The target is a TilS substrate-binding domain-containing protein from Pseudomonadota, possibly a single domain of it: LNWHRPWLAMPGAALREWLQLEGQSWVEDPSNTDERFTRNRIRARVLPALAQALPAFRETFARSAAHAAQAQEVLIEVATQDLLQVGVPPRIQALQLLSRARQALVLRHWLRQHHATTPSTAQLTELLDQVAACTTRGHRLDLKAGQGHVVREGLQLGWHAD

The starting nanobody, numbered sequentially along its chain: QVQLQESGGGLVQAGGSLRVSCAASGRTSSIKIVAWFRQAPGKEREFLAAMDNLGATGYGDSVRGRFTISRDYAKNSVDLQLDGLRPEDTAVYYCAAARRYGNFLKPENYDYWGQGTQVTVSS

This is the structural model for those sequences.
Amino acid sequence: LNWHRPWLAMPGAALREWLQLEGQSWVEDPSNTDERFTRNRIRARVLPALAQALPAFRETFARSAAHAAQAQEVLIEVATQDLLQVGVPPRIQALQLLSRARQALVLRHWLRQHHATTPSTAQLTELLDQVAACTTRGHRLDLKAGQGHVVREGLQLGWHAD
Amino acid sequence: QVQLQESGGGLVQAGGSLRVSCAASGRTSSIKIVAWFRQAPGKEREFLAAMDNLGATGYGDSVRGRFTISRDYAKNSVDLQLDGLRPEDTAVYYCAAARRYGNFLKPENYDYWGQGTQVTVSS
Repeated sequence: LNWHRPWLAMPGAALREWLQLEGQSWVEDPSNTDERFTRNRIRARVLPALAQALPAFRETFARSAAHAAQAQEVLIEVATQDLLQVGVPPRIQALQLLSRARQALVLRHWLRQHHATTPSTAQLTELLDQVAACTTRGHRLDLKAGQGHVVREGLQLGWHAD
Repeated sequence: QVQLQESGGGLVQAGGSLRVSCAASGRTSSIKIVAWFRQAPGKEREFLAAMDNLGATGYGDSVRGRFTISRDYAKNSVDLQLDGLRPEDTAVYYCAAARRYGNFLKPENYDYWGQGTQVTVSS
């Protein structure tokens, strides 16, 4: 979103250059006849609308970031509650009682918080599928996840670093 | 500020039971998680059980199936029922409370601690 970026290193540099050109027009020569009149009309009509639109865009983006932060807080709360319920390491049958979305969230939380690793989306998808397939005591599970492997250890998951 | 006070410790024979209680007072509405830990001499604090402010509960592997965490609303306490006690359960039992969700296993995540209550299990 180009309009909110700092202009020193960001797409906002084009807007700053345009404003500097308008600033030069404003300062240079009030005595010029036709060119002054055109520059004054641009300054009087165009710049206020841009300034007004620009603050509104920045405020909208700031609000979106605040909503994302609130969502993250809720995700941490849900993941904590679910990890309490499923245990550490997670018990397979307890995981299976959660929705797939909550399973994804709690497993990512477990791996991040307890093993300092994060699975790829593909790795997590396969892990979810394999947890769902664990309907008997004999089903094996050994999957790459981040910097190690998630395995089945009896009734619960386990993790082994590479 | 929150104050935590443990009670209910004591001496019990192996195979016996105790109930330890954690009474909370002060600005308890800020508390998200209450947990029980224990510490035997020369060992690190061990996570036993936790309950969040919505009633979700979890247990450490060493005590799952033997210990039960519950809330007593009349006493405004979080209790830990200790069943099937063994000599290795001998320790000081601590109540802890956290204002934030997160890693509930780590003692450093807890903002408030009680003084502890001694539980001793004889052979």

All structures and outcomes here are a structural model's predictions, unverified by experiment.

The first candidate edits the binder's CDR3 loop: Y to S at position 101 and G to N at 102. Y101 rests against the target's E77 and T80, and the G102 backbone hydrogen-bonds to T80. With these edits in place, the binder appears to underperform the starting design, which remains the working design. The model cannot place the candidate reliably. Serine may be too small to replace the ring.

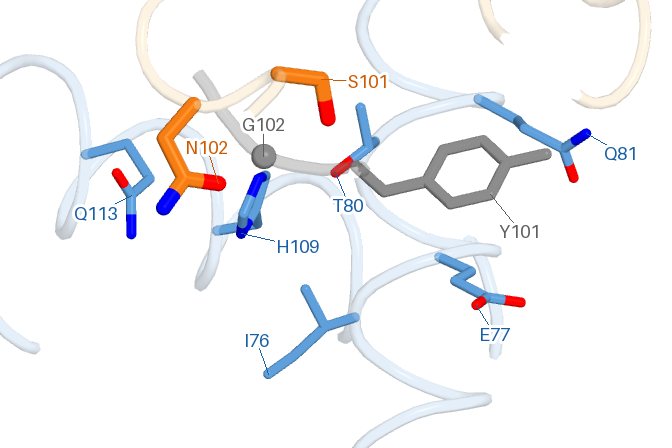
Y to S at 101 and G to N at 102 near the target's E77 and T80, with old side chains gray, new ones orange and target residues blue. Only one of the repeated predictions is pictured each time, with dashes for its possible hydrogen bonds; some don't hold up in repeat predictions, and the text doesn't count them.

Next come L to R at position 54 in CDR2 and F to E at 104 in CDR3. L54 grazes the target's Q81, while F104 lies against its T80, L83 and L84. After these edits, the binder is predicted to hold on far more loosely than the working design. No dependable pose emerges. A charge beside the target's leucines is a likely liability, though either edit could contribute.

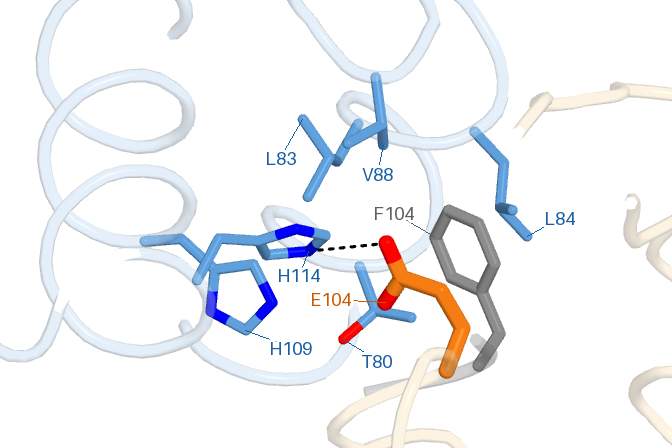
F to E at 104, with the target's T80, L83 and L84.

Another candidate pairs A to V at position 50 in CDR2 with Y to H at 101. A50 brushes the target's L84, and Y101 covers its E77 and T80. Bearing these substitutions, the binder is expected to bind much less strongly. Its placement is uncertain. Histidine's smaller, more polar ring may be a poor substitute, or valine may crowd its neighbors.

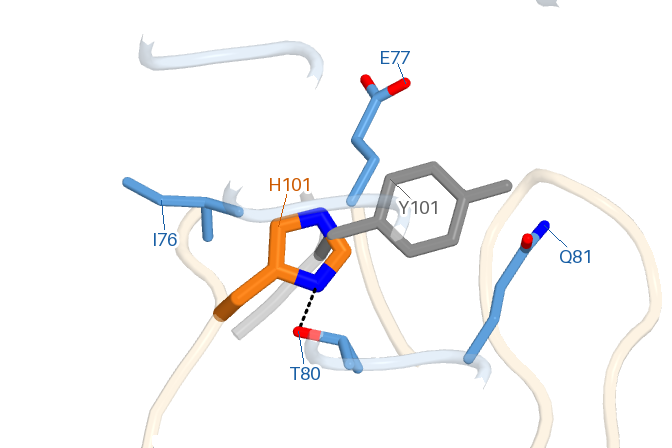
Y to H at 101, with the target's I76, E77 and T80.

I to N at position 33 in CDR1 comes with F to H at 104. I33 just reaches the target's T80, which F104 touches along with L83 and L84. The pair greatly weakens predicted binding. There is no trustworthy pose to inspect, but both edits put polar groups at a largely nonpolar contact.

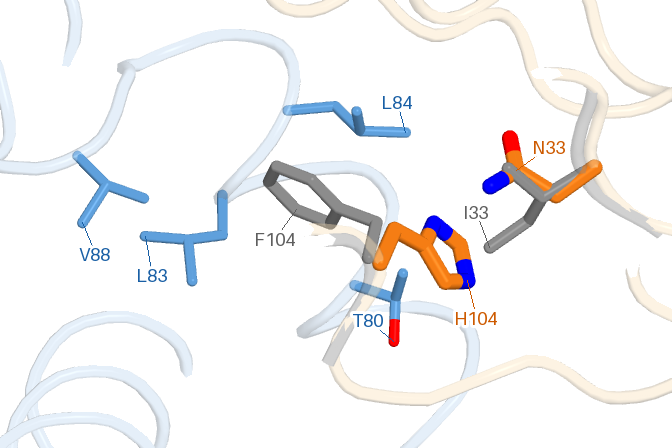
I to N at 33 and F to H at 104, laid onto the earlier pose beside the target's T80, L83 and L84.

In CDR2, the next candidate takes D to L at position 52 and N to R at 53. D52 hydrogen-bonds to the target's Q81, and N53 has no consistent partner. The edits make predicted binding stronger, and this becomes the working design.

L52 settles against the target's T80, Q81 and L84, while R53 finds no lasting contact. The binder also shifts: its K32 forms a salt bridge with the target's E73, its N103 touches and hydrogen-bonds to H114, and its G102 loses the bond to T80. Removing an acid near an already acidic helix may favor this new seating.

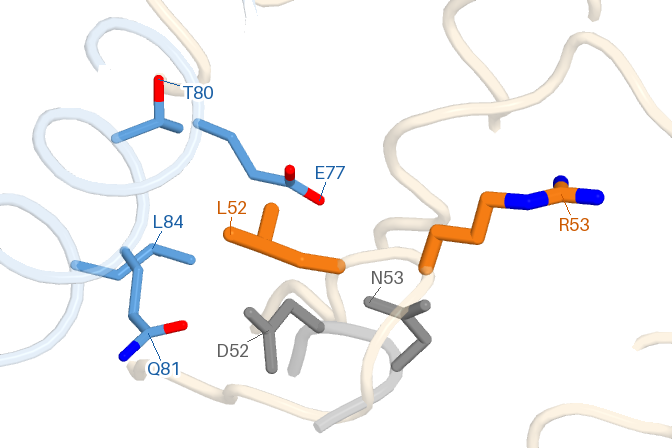
D to L at 52 and N to R at 53, with the target's E77, T80, Q81 and L84.

L to G at position 52 is then paired with G to F at 58, also in CDR2. L52 sits against the target's T80, Q81 and L84, and G58 only skims L84. With both in place, the binder appears to outbind the working design, and replaces it.

F58 spreads over the target's L84, G87 and V88, while G52 keeps only faint contact with Q81 and L84. The backbones of the binder's L54 and A56 now hydrogen-bond to Q81, with L54 also leaning against it, although F104 loses touch with T80. The new ring probably buries nonpolar surface while glycine lets the loop draw closer.

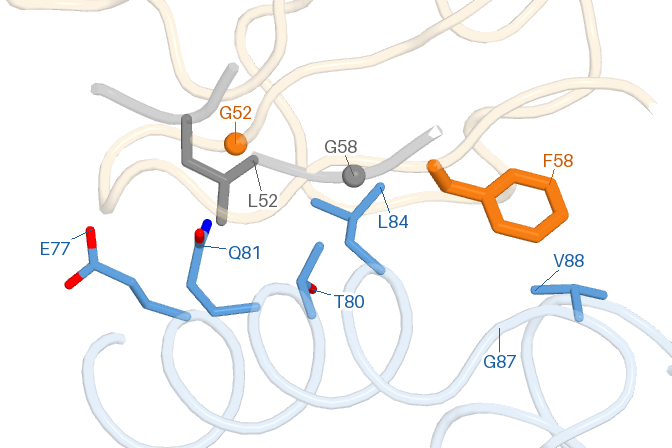
L to G at 52 and G to F at 58, with the target's Q81, L84, G87 and V88.

Back in CDR3, the edits are A to S at position 98 and L to I at 105. A98 has no regular target contact, and L105 nestles against the target's V88 and H114. After these edits, the modelled binder holds on far more loosely. Its pose is unresolved. Isoleucine branches closer to the backbone and may fit badly, or serine may disturb the base of the loop.

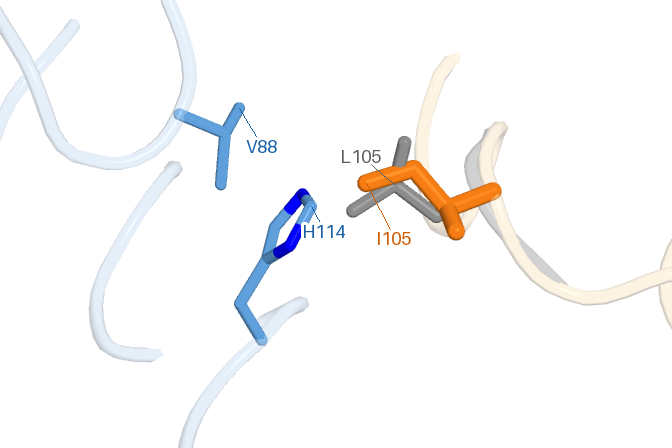
L to I at 105, laid onto the earlier pose beside the target's V88 and H114.

The following candidate combines Y to S at position 101 with F to M at 104. Y101 now contacts the target's I76, E77 and T80 and hydrogen-bonds to E77, while F104 meets L83, L84 and V88. Bearing these substitutions, the binder is predicted to bind much less strongly.

M104 keeps the same partners, but S101 trades tyrosine's contacts for the target's Q113. The binder's G102 gains a backbone hydrogen bond to Q113 and its K32 touches I76, yet its L105 leaves V88 and H114. The new contacts seem a poor exchange for those of Y101 and L105.

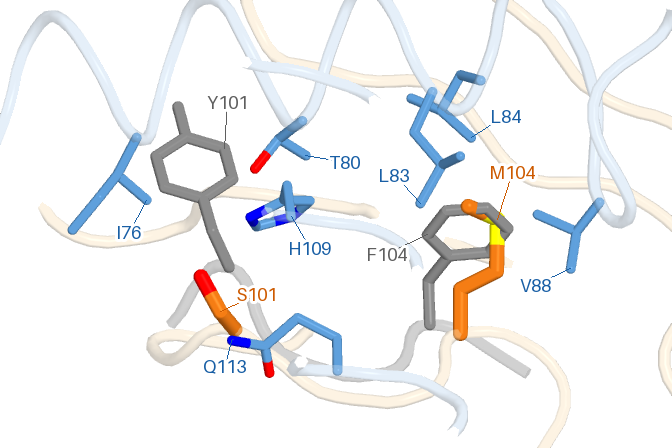
Y to S at 101 and F to M at 104, with the target's I76, L83, L84, V88 and Q113.

Next are L to Y at position 54 and L to G at 105. L54 meets the target's Q81 through close contact and a backbone hydrogen bond, and L105 touches V88 and H114. Together the edits sharply weaken computed binding. The model settles on no clear pose. Glycine leaves no side chain to fill leucine's place, and tyrosine may be too bulky at 54.

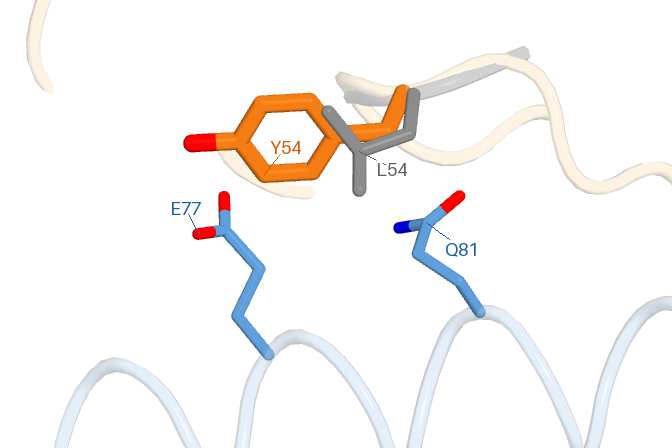
L to Y at 54, laid onto the earlier pose beside the target's E77 and Q81.

R to F at position 53 arrives with G to I at 102. R53 brushes the target's E77 and Q81, and G102 grazes Q113. The edits make predicted binding weaker. Both new residues keep the same faint contacts, which leaves the loss unexplained.

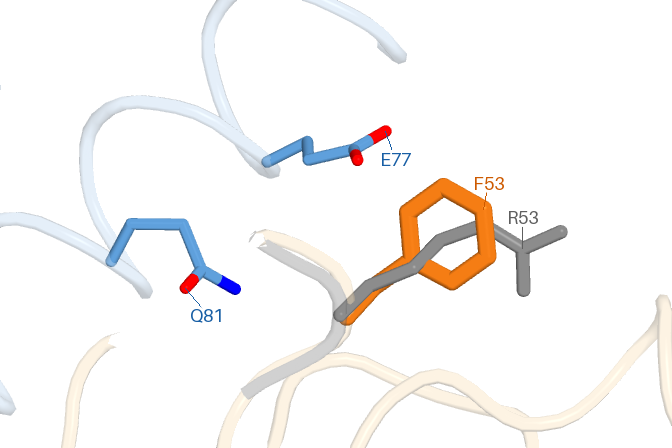
R to F at 53, with the target's E77 and Q81.

Then come A to G at position 56 and F to L at 104. A56 touches the target's Q81 and L84, with a backbone hydrogen bond to Q81, and F104 covers L83, L84 and V88. With these in place, the binder appears to fall far short of the working design. No reliable pose is found. Nonpolar character alone may not suffice at 104, though glycine could also loosen CDR2.

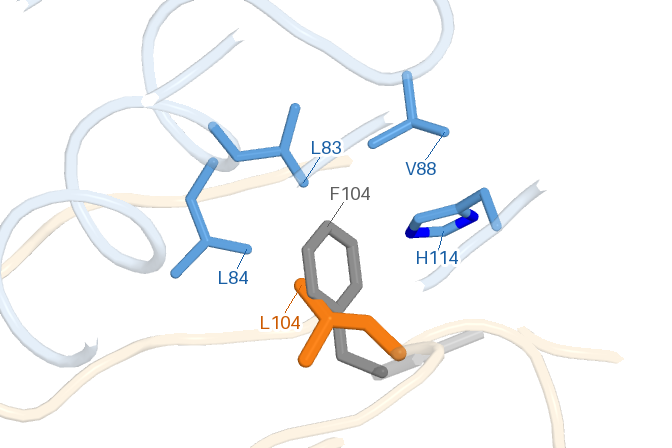
F to L at 104, with the target's L83, L84 and V88.

The next candidate takes R to N at position 53, the starting residue there, and G to L at 102. R53 only skims the target's E77 and Q81, as G102 does Q113. After these edits, the binder is predicted to hold on more tightly, and it becomes the working design.

N53 hydrogen-bonds to both E77 and Q81, while L102 stays at the fringe of Q113. Asparagine had no steady partner at the start, so the repositioned loop probably brings its short amide within reach. Leucine's share of the gain is unknown.

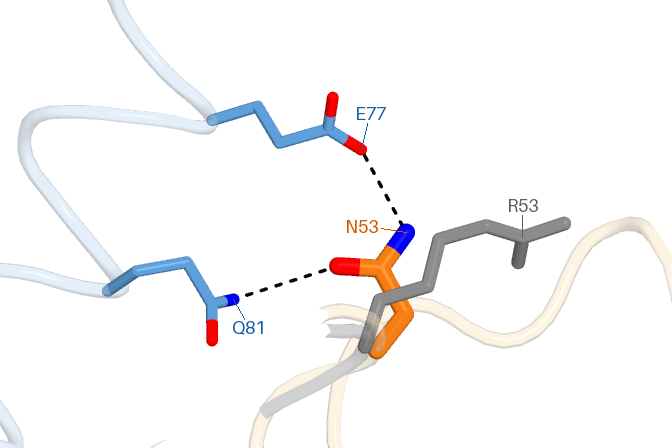
R to N at 53, with the target's E77 and Q81.

F to D at position 58 is combined with L to G at 102. F58 lies across the target's L84, G87 and V88, and L102 brushes Q113. Bearing these substitutions, the binder is expected to bind far less strongly. The pose shifts, leaving D58 in faint contact with the target's R91 and G102 without a steady partner. Since earlier working designs tolerated G102, losing the ring from a nonpolar patch is the likelier cause.

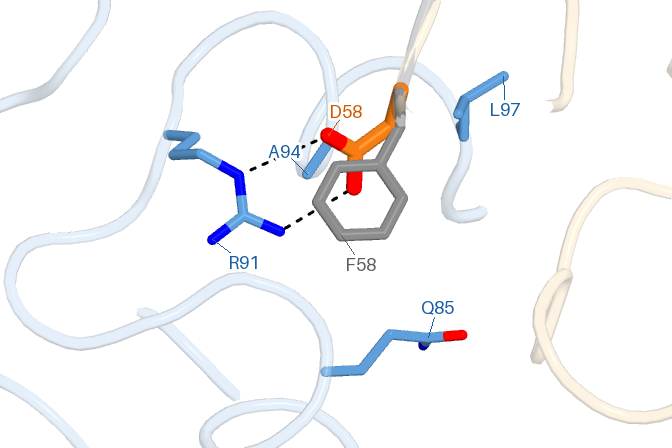
F to D at 58, with the old binder laid onto the new pose near the target's Q85 and R91.

In CDR3, N to H at position 103 joins F to N at 104. N103 touches the target's Q113 and H114 and hydrogen-bonds to H114, while F104 rests on L83, L84 and V88. The pair greatly weakens predicted binding. The pose is uncertain, but an amide probably suits that greasy patch poorly, and histidine may not reproduce N103's bond.

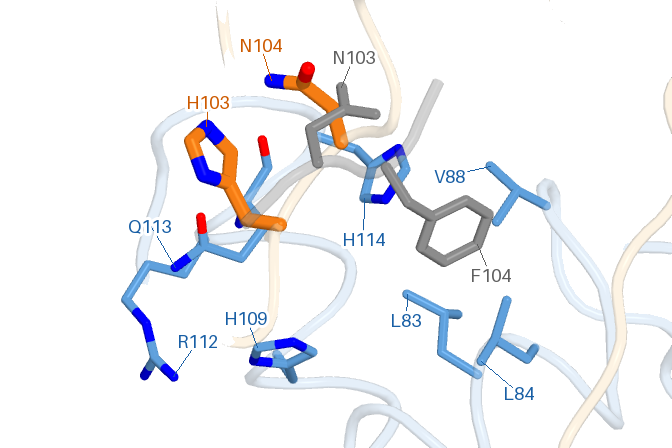
N to H at 103 and F to N at 104, laid onto the earlier pose beside the target's L83, L84, V88, Q113 and H114.

Another candidate carries L to I at position 54 and L to F at 102. L54 lies against the target's E77 and Q81, with a backbone hydrogen bond to Q81, and L102 grazes Q113. These edits make modelled binding weaker. F102 remains peripheral, and I54 keeps both neighbors but loses the hydrogen bond. Branching near the backbone may nudge the loop out of alignment.

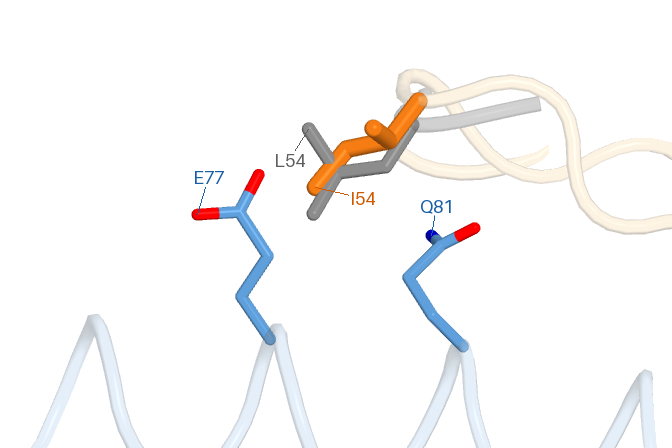
L to I at 54, with the target's E77 and Q81.

The best design overall is predicted to bind far more strongly than the start, with a confidently modelled interface. Its net edits are D to G at position 52, G to F at 58 and G to L at 102.

Its sequence is: QVQLQESGGGLVQAGGSLRVSCAASGRTSSIKIVAWFRQAPGKEREFLAAMGNLGATFYGDSVRGRFTISRDYAKNSVDLQLDGLRPEDTAVYYCAAARRYLNFLKPENYDYWGQGTQVTVSS

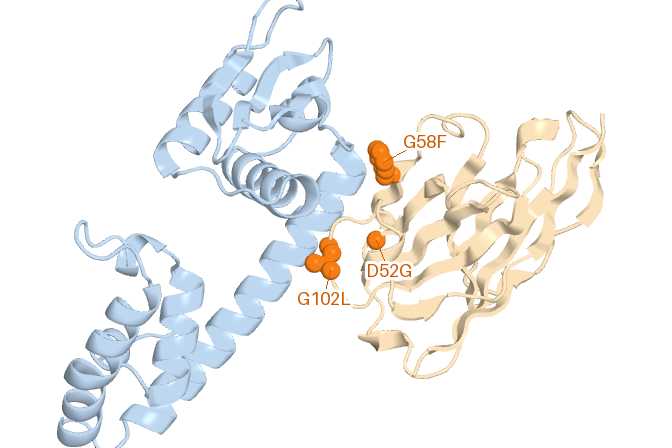
The final complex, with the target pale blue, the binder pale orange and side chains that differ from the start as orange spheres.

For this target, the predictions favor nonpolar cover over its L83, L84 and V88, supplied by the binder's aromatic F58 and F104, with L105 reaching V88 and H114. They also favor a tyrosine at binder position 101, large enough to span the target's I76, E77 and T80 and able to hydrogen-bond to E77.

Around that core, the models prefer well-placed polar partners: the binder's K32 for the target's E73, N103 for H114, and N53 for E77 and Q81. A side-chain-free G52, alongside L54 and A56, appears to let the CDR2 backbone bond to Q81. Position 102 contributes little direct contact.

The predictions argue against charged or polar residues at 58 and 104, smaller residues at 101, and even similar-looking replacements for L54, F104 and L105. Because every candidate carries paired edits, each of these single-position preferences remains an inference.